Mutating a nanobody against Halomonas glutaredoxin 3

The site on glutaredoxin 3 from Halomonas poses a problem of mixed chemistry. A helix bearing small alanines lies beside strands bearing isoleucines, with acidic and other polar side chains around them. A binder has to cover the nonpolar surface without stranding those polar groups away from water or a partner.

Target sequence: MKAIVYSKENCGYCVRVKALLKNKGVDVTEILITDENKQHALDALTAANEGATVVVRQVPQVIIDEKYIGGYQQVCKFYGINV

Starting nanobody (VHH): QVQLQESGGGLVEAGGSLRLSCLGSGLTFSDYLAGWFRQAPGKEREFVASIRGIDGSANYADSVKGRFTISRDNAKNTVYLQMSSLKPEDTAVYYCAGLGSTRDLVWGQGTQVTVSS

Predicted complex (target, then binder):
């Protein structure tokens, strides 16, 4: 199982979601969003969200096995973890 | 090093058909989400279609559903976009992308599609 975590520096939920995924044995790739790569990140999220636009207001934003899952709460829900 | 090479663009009359190809090197399309995007002059780049590496499932923008088909040939490591019933509003530069799977995102150089009325 592979995940991509779009993140930023100084992001507590980004740290928590990476730890959660690593604890589940998921192979995590982290991509820091910058002004230079933001459009590429949005395009990737759109493609992983079955073509529907992803509104990115916060980080993290997580793709698991080529499917957009969402932020920290949605990853927790994906694993049946109440938050 | 990952590279994507697009081909098949050109000029076509409205109602016509084209097939775009995207040859991957250093990236195995059966392992990664791949897709097509397009950008018309003065507009933002928009999603066209995607194909999942894991199960080959495809998704389409509403504007192209029923007219465009994305497919993959794993033996040739090539992703295709079959375009039919083309309209002048389909005129754009079409980009192939390998999305969300490697350390770097990869885009092709783009291929121009021009649909004349």
């Amino acid at each position: 199982m592979k995940a991509i975590v779009y993140s930023k520096e100084n992001c507590g939920y980004c740290v928590r979601v990476k730890a959660l995924l690593k604890n589940k044995g998921v192979d995590v790739t982290e991509i820091l969003i910058t002004d230079e790569n933001k459009q590429h990140a949005l395009d990737a999220l759109t493609a992983a969200n079955e073509g529907a636009t992803v509104v990115v207001r916060q980080v993290p934003q997580v793709i698991i096995d080529e499917k957009y899952i969402g932020g920290y709460q949605q990853v927790c829900k994906f694993y049946g973890i109440n938050v | 090093q990952v590279q994507l090479q697009e081909s098949g663009g050109g000029l076509v009359e409205a109602g016509g058909s084209l097939r775009l190809s995207c040859l991957g090197s250093g990236l195995t399309f059966s392992d990664y989400l791949a897709g097509w995007f397009r950008q018309a002059p003065g507009k933002e780049r928009e999603f066209v279609a995607s194909i999942r590496g894991i199960d080959g499932s495809a998704n389409y923008a509403d504007s192209v559903k029923g007219r465009f088909t994305i497919s993959r040939d794993n033996a040739k490591n090539t992703v295709y976009l079959q375009m039919s019933s083309l309209k002048p509003e389909d005129t754009a530069v079409y980009y192939c992308a390998g999305l969300g799977s490697t350390r770097d995102l990869v885009w092709g150089q783009g291929t121009q599609v021009t649909v004349s009325s």

Residues are numbered sequentially along each chain, not by an antibody convention. All structures and changes in binding here come from computation, not experiment.

At the start, the nanobody's framework meets the target's helix: Phe37 and Trp107 rest against target Asp43, Arg45 forms a salt bridge with it, and Phe47 covers target Thr46, Ala47 and Gly51. The backbones of Leu33 in CDR1 and of Gly53 and Ile54 in CDR2 hydrogen-bond to target Glu66. Each round makes two mutations in the template, the best design so far. Mutated residues are always the nanobody's.

Round 1. Arg52 to Ser with Leu105 to Met is predicted to strengthen binding. In CDR2, position 52 trades a hydrogen bond to the backbone of target Asp65 for one to Glu66, while binder Ile54 loses its own bond to Glu66. In CDR3, position 105 shifts from target His40 to Asp43 and Ala44, where flexible methionine may fit the helix better. Binder Ser101 and Asp104 also reach target Lys2 and Ile31, respectively. Neither mutation can claim the gain alone, and both enter the template.

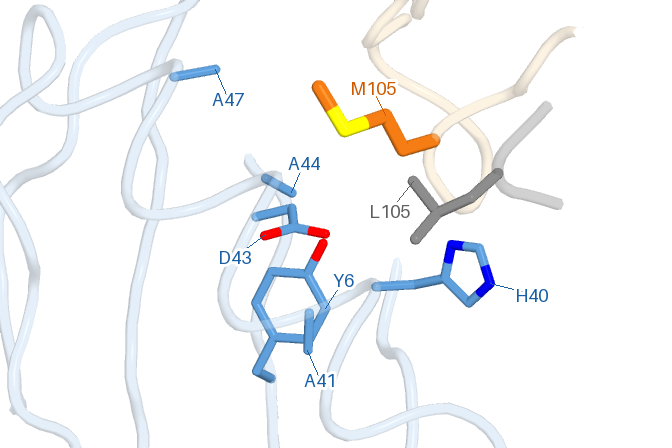
Leu105 to Met near target His40, Asp43 and Ala44, with the old side chain gray, the new one orange and target residues blue. Dashes in these pictures mark polar contacts in a single prediction; the description keeps to bonds found in a majority of the models.

Round 2. Tyr32 to Arg with Thr102 to Ser scores far below the template. Before and after, position 32 in CDR1 only grazes target Glu66, and position 102 in CDR3 only grazes target Thr29. These contacts do not explain the drop.

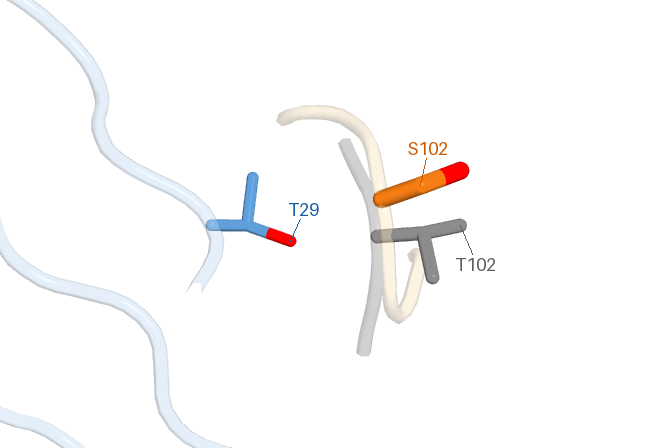
Thr102 to Ser beside target Thr29.

Round 3. With Leu99 to Asp and Arg103 to Lys, computed binding falls sharply, and the variant has no reliable placement on the target. In the template, Leu99 lies against target Ala44, while Arg103 skims target Ile4, Thr29 and Ile31. Putting a carboxylate on a nonpolar surface is plausibly the costlier change, since it must shed water with little in return.

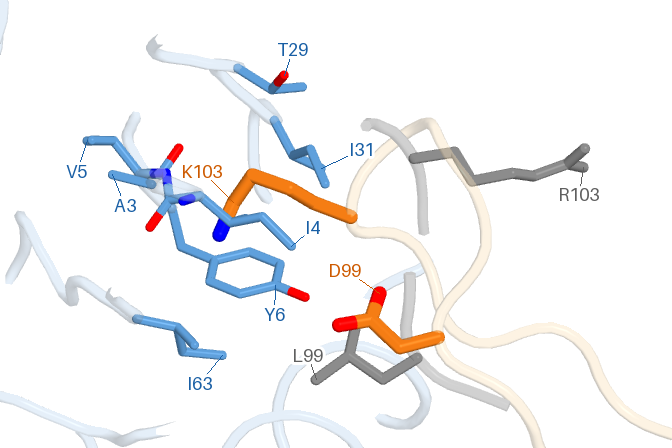
Leu99 to Asp and Arg103 to Lys, overlaid on the template's pose, near target Ile4, Thr29 and Ile31.

Round 4. Ser101 to Ile with Thr102 to Ile is far inferior by the score. Ser101 rests on target Lys2 in the template, with Thr102 close to target Thr29, but the variant's position is too uncertain to assign contacts. Two adjacent bulky, beta-branched side chains may crowd the loop against the strands.

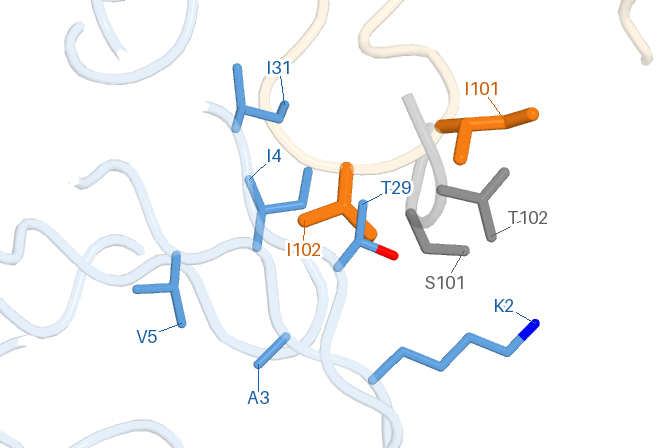
Ser101 to Ile and Thr102 to Ile, overlaid on the template's pose, near target Lys2, Ile4 and Thr29.

Round 5. Phe29 to Leu with Ser101 to Ala raises computed binding. Position 29 in CDR1 has no consistent target contact in either form, so any effect is probably indirect. Ala101 keeps the contact with target Lys2, perhaps suiting the lysine's hydrocarbon stem better than a hydroxyl does. Binder Asp104 also gains a hydrogen bond to target Tyr6. Both mutations are carried forward.

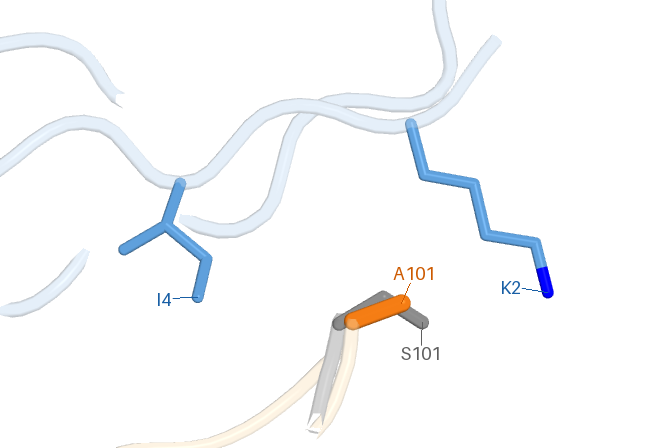
Ser101 to Ala beside target Lys2 and Ile4.

Round 6. Gly100 to Ser with Thr102 to Ser is predicted to weaken binding greatly. Position 100 still brushes target Ile4, but position 102 loses its faint touch on target Lys2. Binder Asp104 gives up its bond to target Tyr6, and Trp107 its packing on target His40. Such distant losses suggest that CDR3 has shifted.

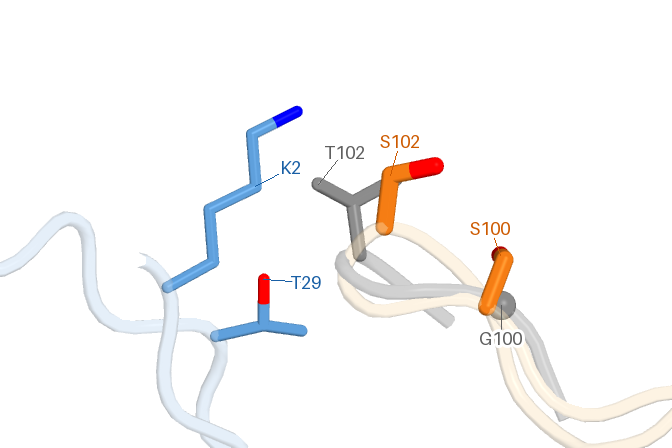
Gly100 to Ser and Thr102 to Ser, with target Lys2 and Thr29.

Round 7. Tyr32 to Arg with Thr102 to Ser, now on the updated template, again scores far lower. Arg32 remains marginal to target Glu66, and Ser102 slips away from Lys2. Binder Leu33 and Met105 gain contact with target Ala48 and His40, respectively, but Leu99 leaves target Ile4 and the bond from Asp104 to target Tyr6 disappears. A looser hold on the strands may outweigh the gains on the helix.

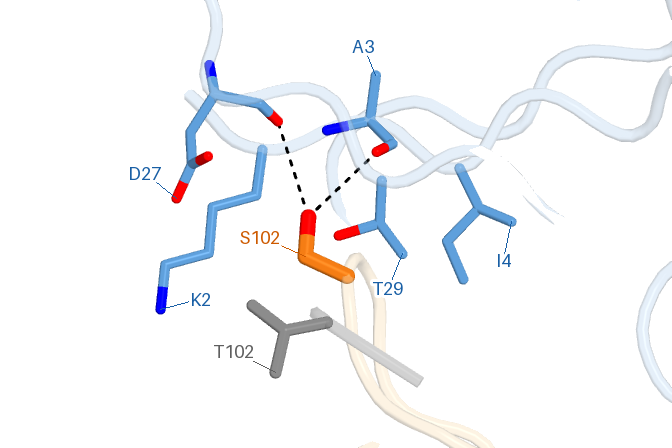
Thr102 to Ser near target Lys2, Ile4 and Thr29.

Round 8. Ala58 to Thr with Gly100 to Ser is inferior by the score. Position 58 in CDR2 stays without a stable target contact, and position 100 stays at the edge of target Ile4. The contacts offer no explanation, though glycine may permit a backbone shape that serine resists.

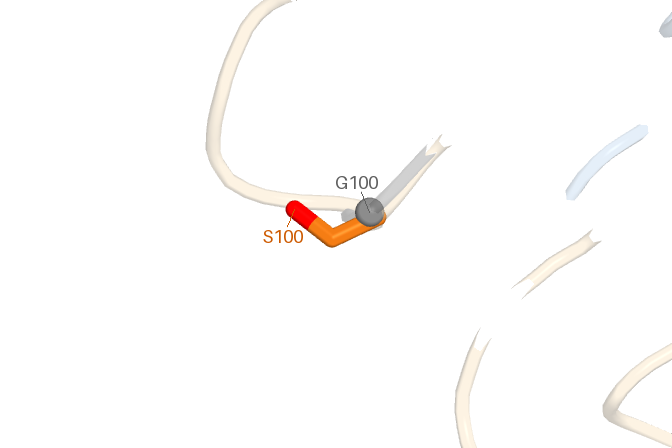
Gly100 to Ser, with no target residue close enough to be drawn.

Round 9. Asn59 to Arg with Asp104 to Thr sends computed binding far down. Arg59 in CDR2 keeps its packing on target Glu50 and adds a salt bridge. Thr104 still touches target Ile31 but lacks the hydrogen bond to Tyr6. An exposed salt bridge competes with water, so it may repay little of what is lost.

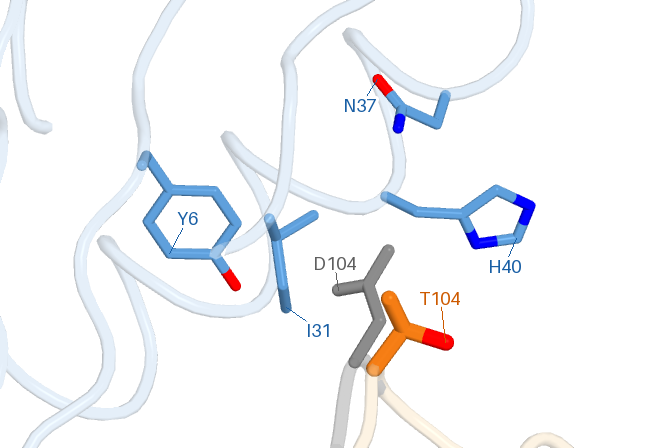
Asp104 to Thr among target Tyr6, Ile31, Asn37 and His40.

Round 10. Gly53 to Ile with Gly100 to Ile scores far below the template, and no dependable binding arrangement emerges. The template's Gly53 bonds through its backbone to target Glu66, and Gly100 sits near target Ile4. A large side chain at either position could collide with its neighbors or distort the loop.

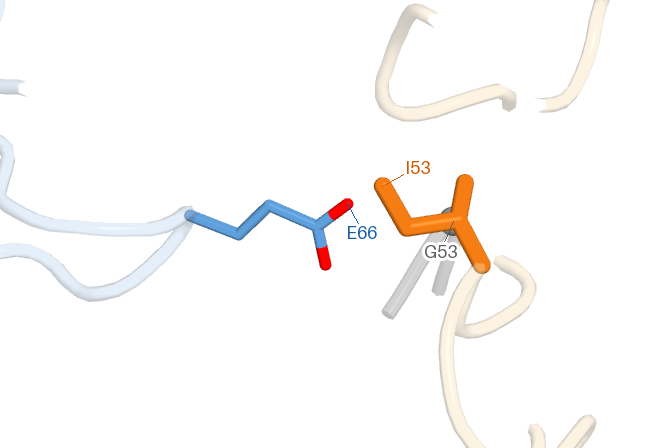
Gly53 to Ile, overlaid on the template's pose, beside target Glu66.

Round 11. Gly100 to Ala with Met105 to Phe is predicted to weaken binding. Ala100 adds nothing to the light touch on target Ile4. Phe105 keeps target Ala44 but loses Asp43, although binder Leu33 gains target Ala48. A rigid ring may follow the helix less closely than methionine, or even a methyl group may be unwelcome at position 100.

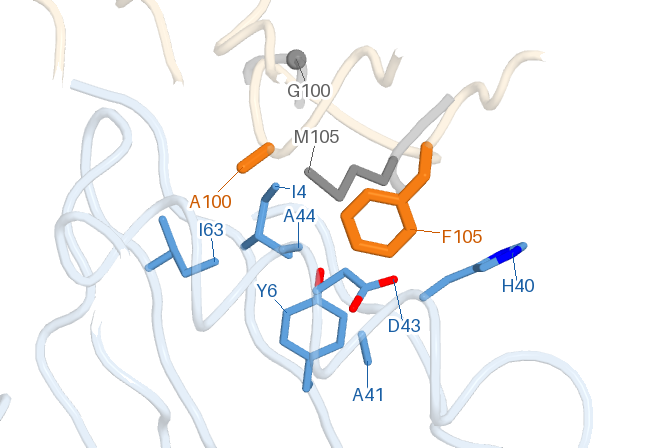
Gly100 to Ala and Met105 to Phe, with target Ile4, Asp43 and Ala44.

Round 12. Gly53 to Arg with Asp104 to Phe is much inferior by the score. Arg53 keeps the backbone bond to target Glu66 and adds a salt bridge to Asp65. Phe104 covers target Ile31 and Asn37 but cannot hydrogen-bond to Tyr6. Binder Trp107 gains a bond to target His40, while Leu33 loses its backbone bond to Glu66. The new contacts apparently cannot offset the lost hydrogen bonds or a strained loop.

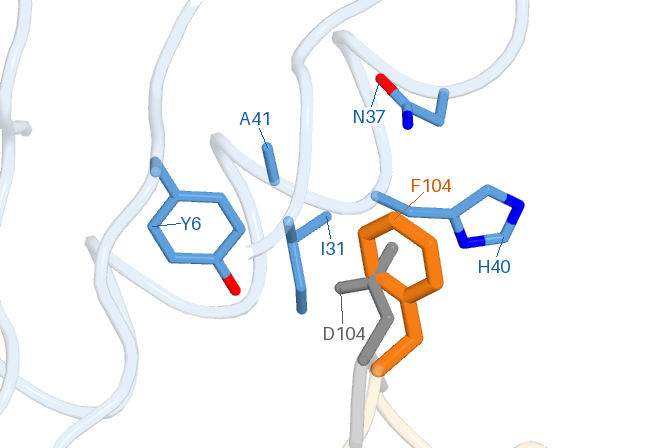
Asp104 to Phe among target Tyr6, Ile31, Asn37 and His40.

Round 13. After Gly53 to Glu and Ile54 to Tyr, computed binding drops steeply, and the model cannot place the nanobody with confidence. In the template, Gly53 bonds to target Glu66 and Ile54 lies across Asp65 and Glu66. Another negative charge would probably be repelled here, and tyrosine may not fit isoleucine's space.

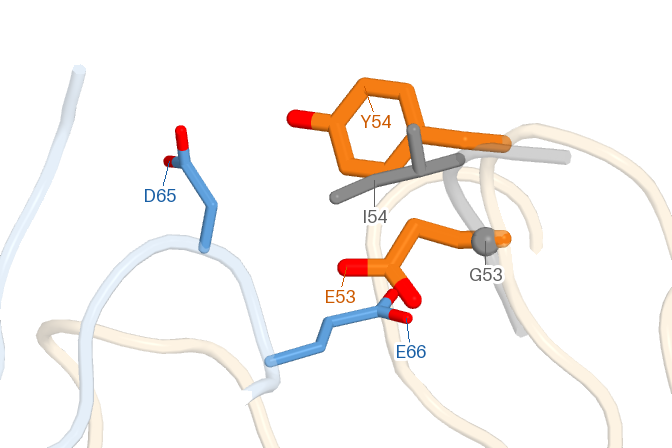
Gly53 to Glu and Ile54 to Tyr, overlaid on the template's pose, beside target Asp65 and Glu66.

Round 14. Ser52 to Arg with Ala101 to Met scores above the template. Where Ala101 touches only target Lys2, Met101 also reaches Ala3, Ile4, Ile63, Ile64 and Glu66, and its backbone hydrogen-bonds to target Thr29. Its long, unbranched chain seems to fill a largely nonpolar recess among the strands. The restored Arg52 forms a salt bridge with target Glu50 in place of serine's bond to Glu66. Binder Ile54 regains its backbone bond to Glu66 and Leu33 gains target Ala48, while Asp104 loses its bond to target Tyr6. Both mutations join the template, their shares of the gain unresolved.

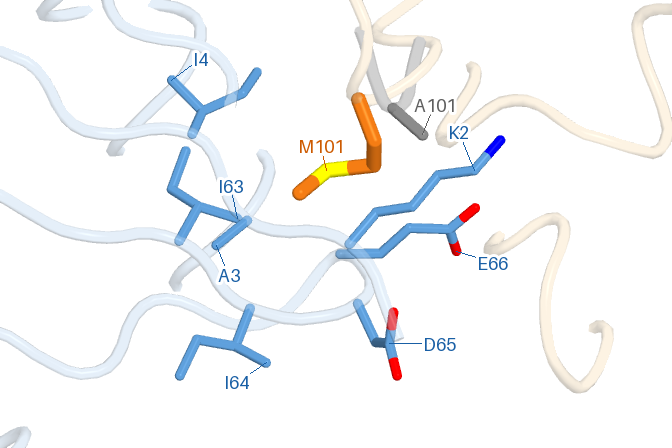
Ala101 to Met among target Lys2, Ala3, Ile4, Ile63, Ile64 and Glu66.

Round 15. Met101 to Val with Met105 to Phe is predicted to weaken binding severely. Val101 retains the backbone bond to target Thr29 but none of the packing, presumably because it is too short. Phe105 again loses target Asp43. Binder Leu33 loses its bond to target Glu66 and Asp104 leaves target Ile31, with only a hydrogen bond from Trp107 to target His40 in exchange.

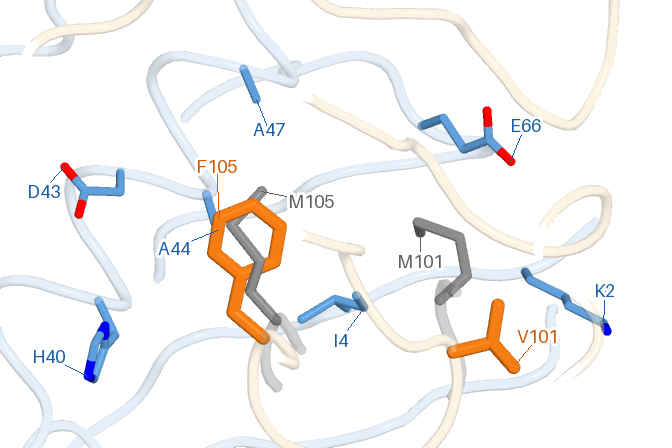
Met101 to Val and Met105 to Phe, with target Lys2, Ile4, Asp43 and Ala44.

Round 16. Tyr32 to Phe with Arg103 to Tyr scores well below the template. Both positions keep their glancing contacts, 32 with target Glu66 and 103 with target Ile4, Thr29 and Ile31. Binder Met101 loses its backbone bond to Thr29, which hints that one of these peripheral residues supports the shape of CDR3.

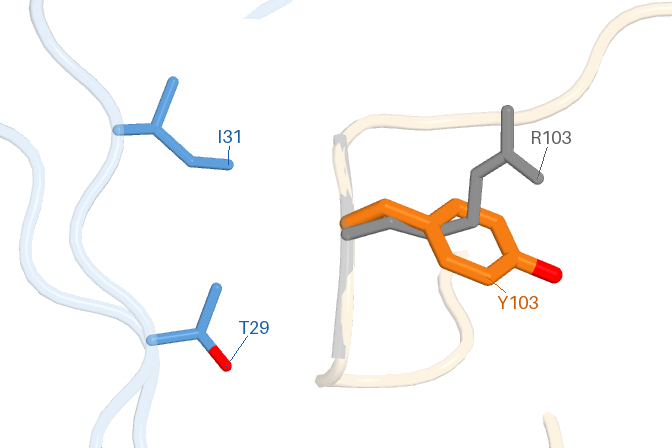
Arg103 to Tyr beside target Thr29 and Ile31.

Round 17. Thr102 to Ser with Arg103 to His lowers computed binding. Thr102 packs against target Lys2 in this template, whereas Ser102 only brushes Lys2 and Thr29, perhaps for want of the methyl group. His103 touches the strands as lightly as arginine does.

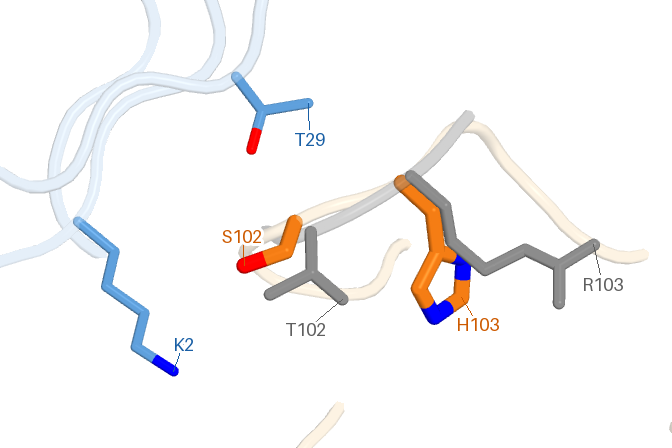
Thr102 to Ser and Arg103 to His, with target Lys2 and Thr29.

The best design comes from round 14. It is far superior to the start by the score, and its interface is modelled with confidence. With position 52 back to arginine, its net mutations are Phe29 to Leu, Ser101 to Met and Leu105 to Met.

Final nanobody: QVQLQESGGGLVEAGGSLRLSCLGSGLTLSDYLAGWFRQAPGKEREFVASIRGIDGSANYADSVKGRFTISRDNAKNTVYLQMSSLKPEDTAVYYCAGLGMTRDMVWGQGTQVTVSS

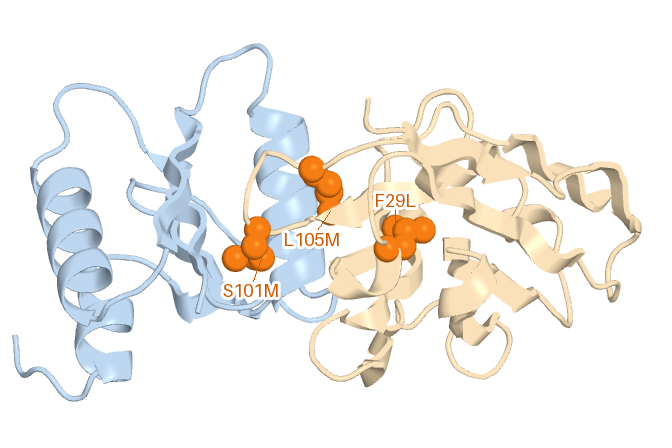
The final complex, with the target pale blue, the nanobody pale orange and side chains that differ from the start as orange spheres.

For this target, the predictions favor flexible nonpolar side chains in CDR3: methionine at 101 to reach target Ile4, Ile63 and Ile64, leucine at 99 to span Ile4 and Ala44, and methionine at 105 along Asp43 and Ala44. On the binder, Phe37, Arg45, Phe47 and Trp107 hold the helix throughout the successive templates, though none is tested by mutation. The backbones of Leu33, Gly53 and Ile54 secure target Glu66, and Arg52 pairs with target Glu50.

The predictions also favor keeping the binder's Gly53, Gly100, Tyr32, Thr102, Arg103 and Asp104, since every variant that replaces one scores lower. They argue against acidic residues at 53 or 99, beta-branched ones at 101, phenylalanine at 105, and adding salt bridges at the expense of existing hydrogen bonds. Because the mutations come in pairs, each preference is an inference rather than an isolated effect.